An antibody Fv against streptococcal ribonuclease P

The surface this antibody covers on ribonuclease P from Streptococcus is made mostly of loops, with some helix and strand at the edges, and it is rich in arginine and polar side chains. The structures here, like every change in binding, come from computation and not from measurement.

The target sequence is: MKEIKDYLAYQGEQYRNPEKAGAEKDKMLDLRQKGQEARKTFTHLAECFQARHSDWNLHPTSQWMNQAQRLRPHFWGYLQREGHVTEPMMALRLYGNQNNWGISIEVSFVERKKDETTLSKQAKVLDVPVVEGIYYWVQKNDESYRV

The starting Fv is: VH: EVQLQESGPSLVKPSQTLSLTCSVTGDSNDDGDWSWIRKFPGNKLEYMGYIDDSGYTYYHPSLKSRISITRDTSKNQYYLQLNSVTTEDTATYYCASATLEVWGAGTTVTVSS VL: DIVLTQSPATLSVTPGDSVSLSCRASQSVSTSLHWYQQKSHESPRLLIKYADELESGIPSRFSGSGSGTDFTLSINSVETEDFGMYFCQQVKTLPETFGGGTKLEIK

The two are predicted to dock like this:
Amino acid sequence: MKEIKDYLAYQGEQYRNPEKAGAEKDKMLDLRQKGQEARKTFTHLAECFQARHSDWNLHPTSQWMNQAQRLRPHFWGYLQREGHVTEPMMALRLYGNQNNWGISIEVSFVERKKDETTLSKQAKVLDVPVVEGIYYWVQKNDESYRV
Amino acid sequence: EVQLQESGPSLVKPSQTLSLTCSVTGDSNDDGDWSWIRKFPGNKLEYMGYIDDSGYTYYHPSLKSRISITRDTSKNQYYLQLNSVTTEDTATYYCASATLEVWGAGTTVTVSS
Amino acid sequence: DIVLTQSPATLSVTPGDSVSLSCRASQSVSTSLHWYQQKSHESPRLLIKYADELESGIPSRFSGSGSGTDFTLSINSVETEDFGMYFCQQVKTLPETFGGGTKLEIK
Repeated sequence: MKEIKDYLAYQGEQYRNPEKAGAEKDKMLDLRQKGQEARKTFTHLAECFQARHSDWNLHPTSQWMNQAQRLRPHFWGYLQREGHVTEPMMALRLYGNQNNWGISIEVSFVERKKDETTLSKQAKVLDVPVVEGIYYWVQKNDESYRV
Repeated sequence: EVQLQESGPSLVKPSQTLSLTCSVTGDSNDDGDWSWIRKFPGNKLEYMGYIDDSGYTYYHPSLKSRISITRDTSKNQYYLQLNSVTTEDTATYYCASATLEVWGAGTTVTVSS
Repeated sequence: DIVLTQSPATLSVTPGDSVSLSCRASQSVSTSLHWYQQKSHESPRLLIKYADELESGIPSRFSGSGSGTDFTLSINSVETEDFGMYFCQQVKTLPETFGGGTKLEIK
């Protein structure tokens, strides 16, 4: 996964169209290549995972930069059973930095409003029994750790 | 064409939580990042943070302990919570597209006893 | 954080005058600097992106220049609709920051 490691060193940087970047043209060409290769690699991983779960549909994977052309610090791909837009999705997520990154499979609600209903659905993750090979992972601010 | 509109209370007491909603309407395939910005009395603008399509958030370091930005995909709404407000949080609050090409109308919030 | 210093704080002009507004960054932002106009009771309006790229729908009397730490917004032949606040913003380094503004007012 050299492509992903190489990309994560540049997370948060701003990309410019190389034709408009002036003295930074070569840097921008390099960022584009790294972003495209990292996304391609992550997409191949997501497609391999989806192939083992054919009753789920893989949504397009995340772009490597946002609309303001800032390199994203992560990648994701959602899997959803057809017609189940209000139910939890499986999420294949890539998090971390150049030296410490990983891929998780999560049951995910991405909720914009926290109310009793959405928090109740999210709390169901705590009902998963802790057995060998399974652990809780906590993200607080820009830090994450195993619990 | 994308249209943004902020809503929420115009008056909040110190130490309470400020909660604002950004409603997004119109034909947009700019799915991604939505930003919150505020303008203080005296014309100082502050970029507060953004949320992306996955729910990942970036927050201004000075607000990181008090701010929460969330979204509801089914309602196309984006939310700002700012905890433990003081009179120094009195400002006009805007939501905007990630490129800051499209802004909401703004909502003025006064923090006062 | 990158500090943007705008000068002058207030600029009083007669319609038809040509003016220049300054924005100076505390460290290089390359060309990652935008300019906004905000009139009374309105939201900010993007005028110039990336130092010199005129936003679609903005009159050609507006232009921008500069790179690194020194940037200029120019208005050739100010019109009555141009009075208001002008802000610069750097987008090179998080957190993104704004200048303190220049008020363009009628003399």

Numbering runs sequentially along each chain. Antibody residues are labelled heavy or light, and unlabelled residues belong to the target. At the start, the heavy chain lies over N66, Q67 and the stretch from R72 to W76. The light chain reaches Q14, R16, K20, E24 and R70. Each variant is built on the best design so far and compared with it.

The first variant is heavy Y50H + heavy S54Y + light L94I. Heavy Y50 grazes N66, heavy S54 rests on W76, and light L94 lies against R70. It comes out far behind in the prediction. The complex cannot be modelled reliably, so there are no new contacts to inspect and no single swap to blame.

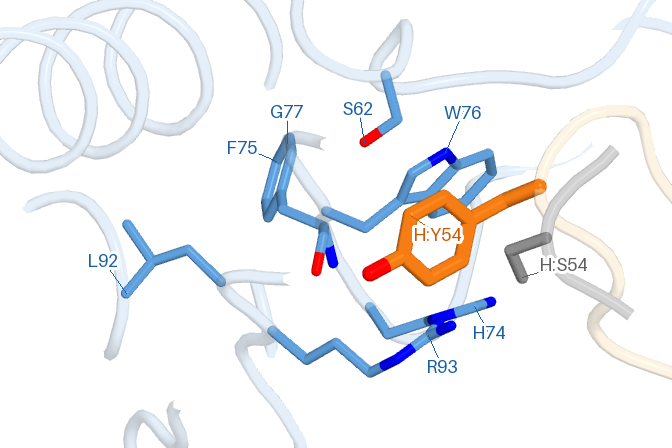
Heavy S54Y near H74 and W76, overlaid on the earlier pose, with the old side chain gray, the new one orange and target residues blue. Dashes in these pictures mark polar contacts in a single prediction; the discussion ignores those that don't recur across predictions.

In heavy D30Y + heavy D52H + light V91Q, the most connected residue replaced is heavy D52, which forms a salt bridge with R72, hydrogen-bonds to H74 and touches W76. Heavy D30 only brushes Q67, and light V91 bonds to R70 through its backbone. Predicted affinity decreases sharply, again with no dependable pose. Losing the carboxylate beside R72 is a plausible cause.

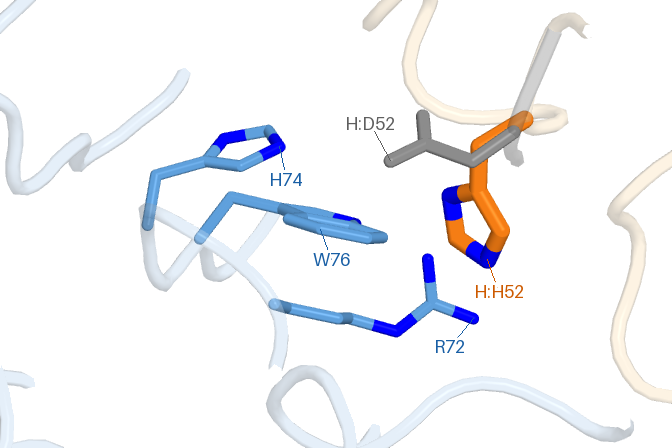
Heavy D52H with R72, H74 and W76, overlaid on the earlier pose.

Light E53M + light V91L + light L94V changes the glutamate that pairs with R16 and K20, along with two residues that contact R70. This is predicted to weaken binding greatly, and the antibody's placement is uncertain. Methionine cannot form salt bridges, which may be part of the cost.

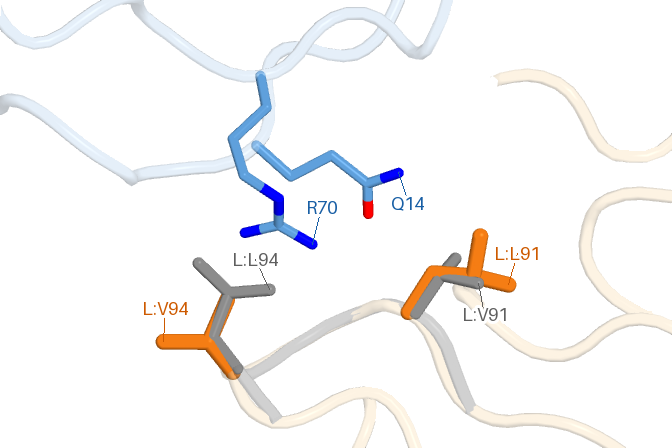
Light V91L and light L94V near Q14 and R70, overlaid on the earlier pose.

Heavy D30T + heavy Y56F + light E53I alters the faint contact with Q67, the tyrosine lying on P73 and H74, and the partner of R16 and K20. The variant falls far behind in the prediction, without a trustworthy structure. The lost charge is a suspect here too, though the missing tyrosine hydroxyl could also matter.

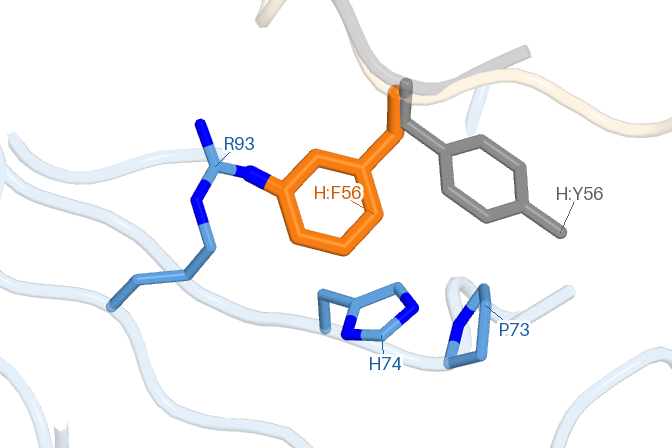
Heavy Y56F with P73, H74 and R93.

Next is light S30Y + light T31S + light L94D. Light S30 just reaches E24, light T31 hydrogen-bonds to R16, and light L94 leans on R70. Predicted affinity decreases steeply, and no convincing pose emerges. An acid beside an arginine looks attractive, but the leucine's nonpolar surface may be what this spot needs.

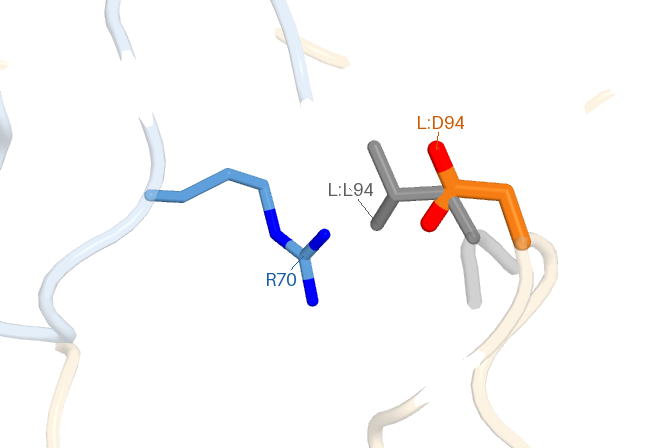
Light L94D beside R70, overlaid on the earlier pose.

Heavy D53E + heavy T57A + light S32I replaces an aspartate touching W76, a threonine with no stable contact, and a serine that skims Q14. The combination is predicted to strengthen binding and becomes the best design so far. Heavy E53 still touches W76, heavy A57 stays clear of the target, and light I32 now packs against Q14. Isoleucine probably covers more of that glutamine, though its share of the gain is unknown.

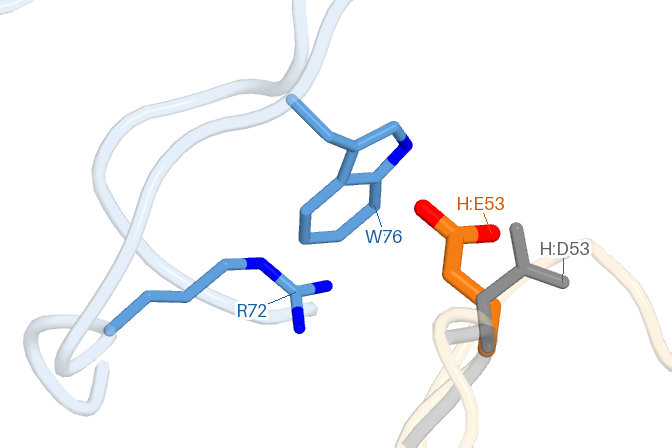
Heavy D53E with R72 and W76, the old binder overlaid on the new pose.

Heavy A98E + light T31N + light I32S changes residues that contact Q67, R16 and Q14, respectively. Predicted affinity is essentially unchanged, and the swaps are not kept. The pose shifts, leaving heavy E98 in faint contact with N66, A68 and R70. Light S32 loses the close packing on Q14, while light N31 bonds to both R16 and the K20 backbone, so gains and losses may cancel.

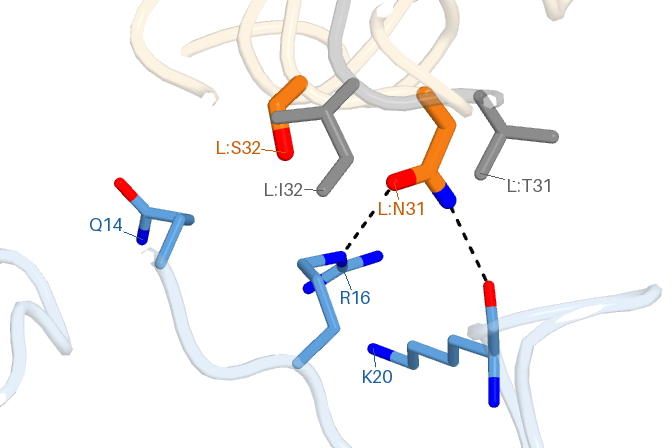
Light T31N and light I32S with Q14, R16 and K20.

For heavy Y50F + heavy Y56R + light S30G, the starting points are heavy Y50 with no lasting contact, heavy Y56 on P73 and H74, and light S30 now hydrogen-bonded to E24. The prediction puts it far behind and yields no reliable complex. Trading an aromatic ring for a positive charge may suit this basic surface poorly.

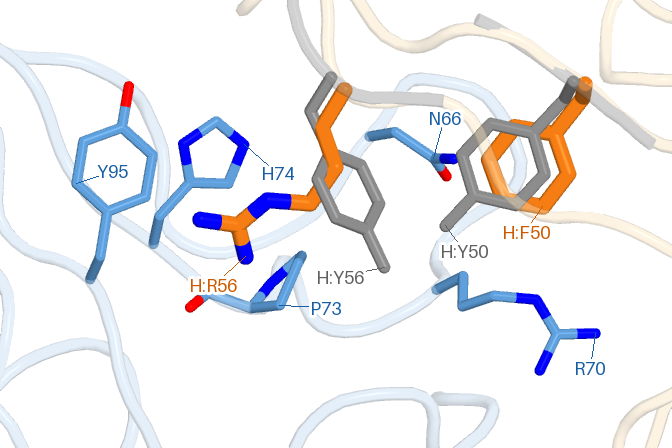
Heavy Y56R and heavy Y50F near N66, R70, P73 and H74, overlaid on the earlier pose.

Heavy D33V + heavy Y59R + light S30G removes an aspartate that bonds to N66 and pairs with R72, a tyrosine with no steady contact, and the serine bonded to E24. It comes out ahead in the prediction, and all three swaps are carried forward. The antibody shifts, with heavy V33 settling on Q67 and A68, while heavy R59 and light G30 only graze D142 and E24.

Heavy D52 gives up its bond to H74 and takes over the one to N66, and heavy Y50 meets R70. Heavy E53 leaves W76, and heavy T99 leaves Q67. Valine may suit the small nonpolar patch at A68, with its neighbour assuming the polar work.

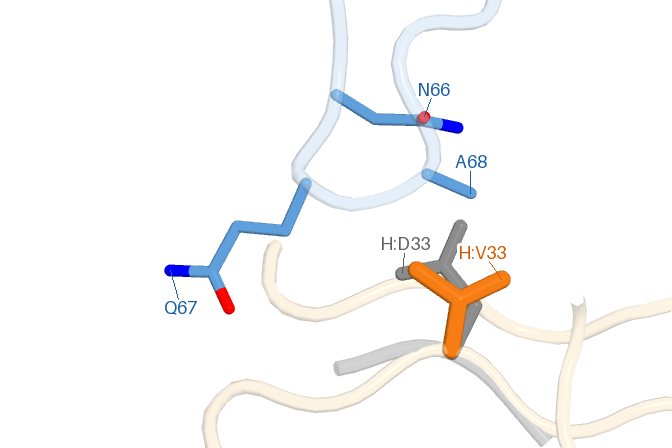
Heavy D33V with N66, Q67 and A68, the old binder overlaid on the new pose.

In heavy E101M + light V91K + light T93Y, heavy E101 has no consistent contact, light V91 holds R70 by its backbone, and light T93 hydrogen-bonds to E13. Predicted affinity increases, making this the best design so far. Light Y93 packs against E13, and heavy M101 remains off the target. Light K91 keeps the backbone bond but brings a like charge near R70. The tyrosine's broader surface may help, while the contacts show no benefit from the lysine.

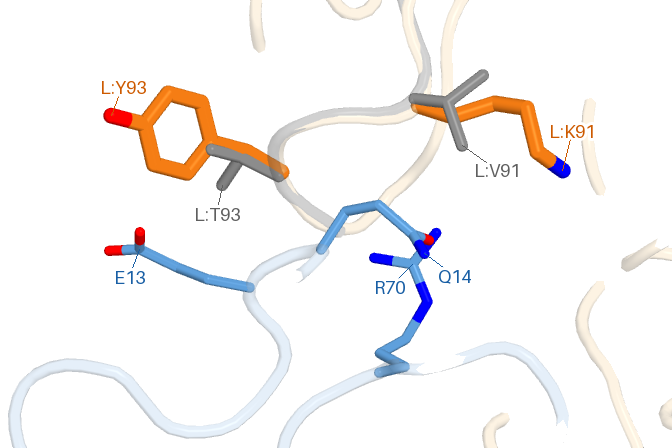
Light V91K and light T93Y with E13, Q14 and R70.

Heavy A57T + light G30S + light Y93T restores three original residues, replacing faint contacts with D142 and E24 and the ring on E13. These reversions are predicted to weaken binding. Light T93 regains its hydrogen bond and light S30 touches E24, but heavy T57 makes no steady contact and heavy D52 loses its bond to N66. Packing on E13 may be worth more than bonding to it.

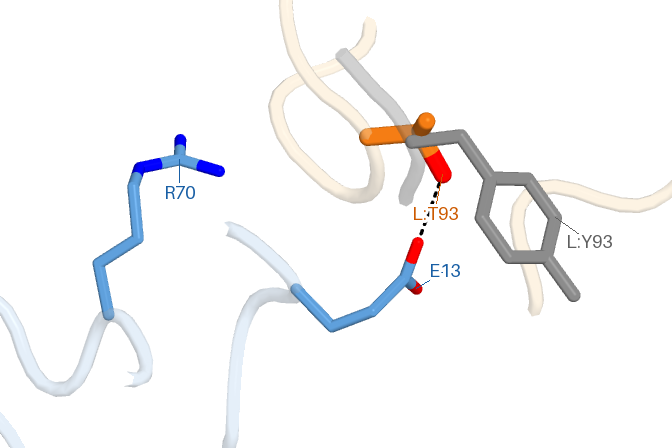
Light Y93T with E13 and R70.

Heavy V33D + heavy E53D + light K91V also returns to original residues. Heavy V33 sits on Q67 and A68, and light K91 bonds to R70. Heavy E53 by now touches N66 and Q67, bonds to the Q67 backbone and pairs with R72. The variant comes out behind in the prediction.

Heavy D33 bonds to N66 and pairs with R70, and light V91 keeps the backbone bond. Heavy D53 retains R72 but loses N66 and the bond to Q67, suggesting that glutamate's extra reach is useful. Heavy S54 also lets go of R72, and heavy Y56 of H74.

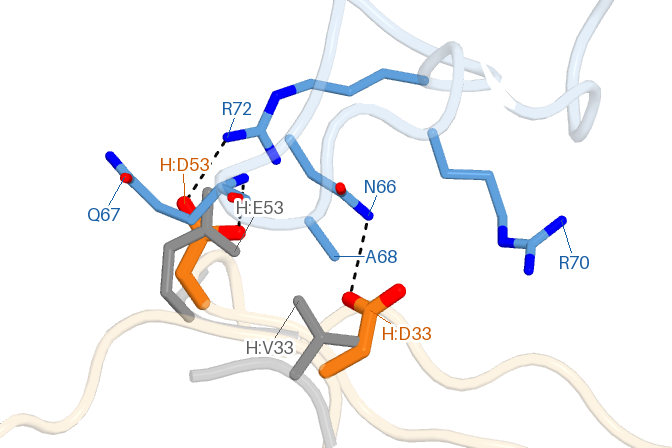
Heavy E53D and heavy V33D with N66, Q67, A68, R70 and R72.

Heavy N29D + heavy V33D + light Y93T changes an asparagine without steady contacts, the valine on Q67 and A68, and the tyrosine on E13. Predicted affinity decreases. Heavy D29 stays off the target, heavy D33 bonds to N66 but leaves Q67, and light T93 bonds to E13. The new hydrogen bonds apparently do not repay the lost packing, perhaps because exposed polar groups are already well served by water.

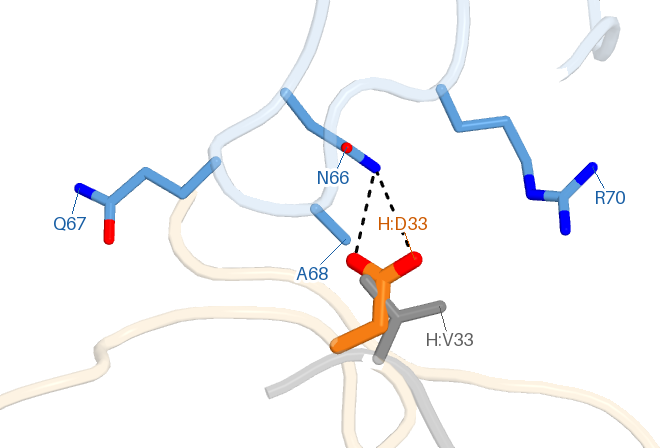
Heavy V33D with N66, Q67, A68 and R70.

Heavy D52G + light E53R + light L94F replaces the aspartate holding N66 and R72, the glutamate paired with R16, and the leucine on G12 and R70. It is predicted to weaken binding severely. The antibody adopts a different pose, with heavy G52 making no stable contact, light R53 brushing Q67, and light F94 over at N57, L58, H59 and Q80. Removing two salt bridges probably helps unseat it.

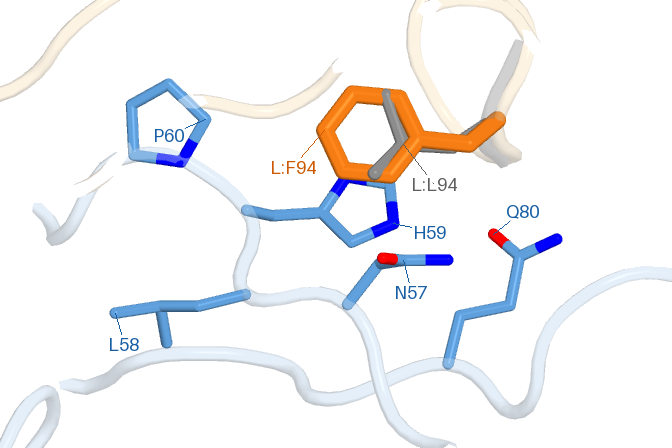
Light L94F with N57, L58, H59 and Q80, the old binder overlaid on the new pose.

Heavy Y56R + light T31V + light Y50F changes the tyrosine on P73 and H74, a threonine whose backbone now bonds to E24, and the tyrosine against R16. It lands far behind in the prediction. Heavy R56 touches H74 and Y95 but loses P73, light V31 exchanges E24 for A21, and light F50 stays on R16. Heavy S54 loses its bond to R72. Proline packs well against aromatic rings, so giving up that contact may be costly.

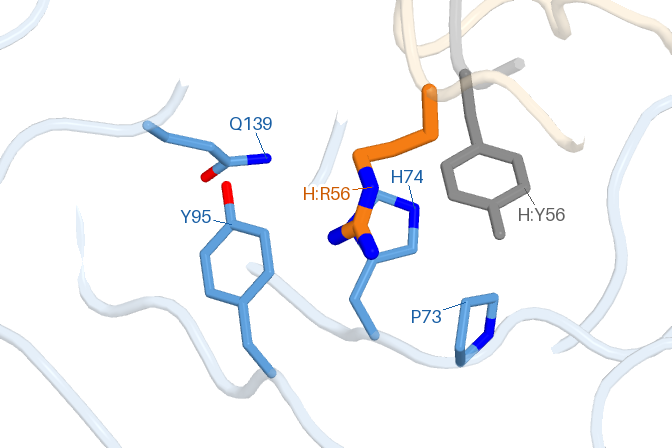
Heavy Y56R with P73, H74 and Y95.

In light G30K + light Y50E + light E96D, the old residues graze E24, lie against R16 and form a salt bridge with R70, respectively. Predicted affinity decreases by a large margin. Yet light K30 touches E24, light E50 gains a salt bridge to R16, and light D96 keeps the one to R70. Elsewhere, new bonds form to Q67 and Q14 as heavy D52 loses its bond to N66. The contacts do not readily explain so large a drop.

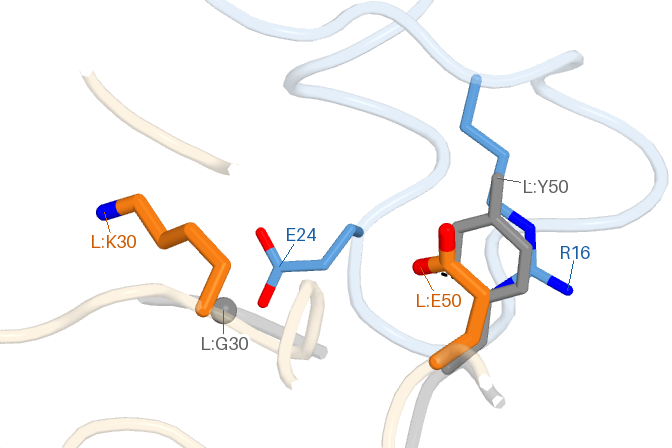
Light Y50E and light G30K with R16 and E24.

Light I32T + light Y50F + light L94Y alters the residues packed against Q14, against R16, and against G12 and R70. The variant comes out far behind in the prediction. All those contacts survive, and light Y94 and light T31 add hydrogen bonds to R70 and E24, although heavy Y50 parts from R70. Crowding around R70 is possible, but the cause is unclear.

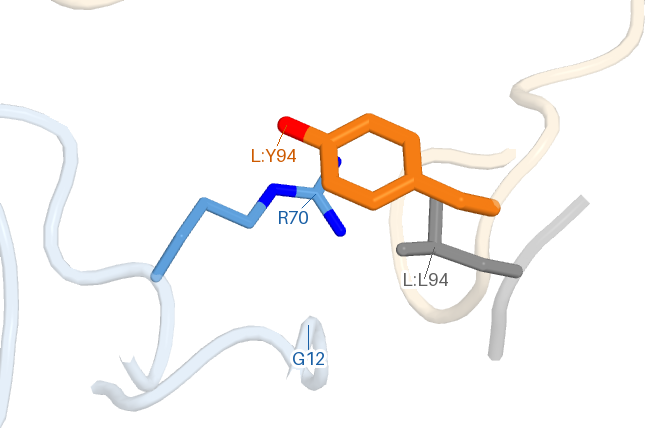
Light L94Y with G12 and R70.

The best design overall carries heavy D33V + D53E + T57A + Y59R + E101M and light S30G + S32I + V91K + T93Y. It comes out far ahead of the start in the prediction, with a confidently modelled interface.

Its sequence is: VH: EVQLQESGPSLVKPSQTLSLTCSVTGDSNDDGVWSWIRKFPGNKLEYMGYIDESGYAYRHPSLKSRISITRDTSKNQYYLQLNSVTTEDTATYYCASATLMVWGAGTTVTVSS VL: DIVLTQSPATLSVTPGDSVSLSCRASQSVGTILHWYQQKSHESPRLLIKYADELESGIPSRFSGSGSGTDFTLSINSVETEDFGMYFCQQKKYLPETFGGGTKLEIK

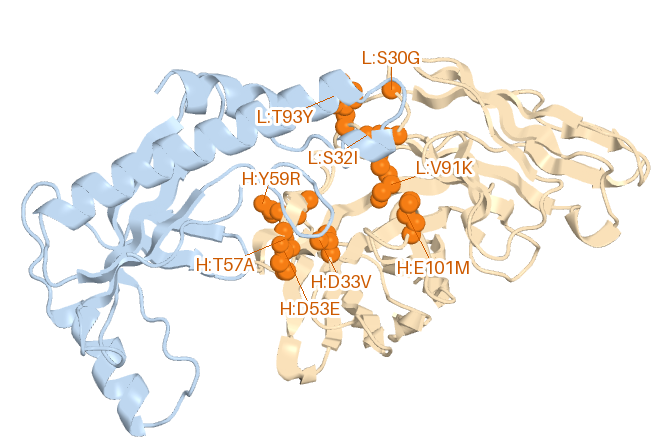
The final complex, with the target pale blue, the binder pale orange and the side chains that differ from the start as orange spheres.

What the predictions favor on this target is acidic side chains facing its arginines, with close packing around them. Heavy D52 and heavy E53 share R72 and also reach N66 and Q67. Light E53 pairs with R16, and light E96 with R70. The favored packing residues are a small hydrophobe at heavy 33 for Q67 and A68, and tyrosines at heavy 56 for P73 and H74, light 50 for R16 and light 93 for E13. Leucine at light 94 covers G12 and R70. Isoleucine at light 32 fits Q14, although one variant with serine there holds level.

The predictions argue against removing the acids at heavy 52 and light 53, or replacing heavy Y56, light Y50 or light L94. Every variant that does so falls far behind, even with conservative swaps, though always alongside other changes. They also discourage giving up packing merely to add a hydrogen bond or salt bridge, since several variants gain such bonds and are still expected to bind more weakly.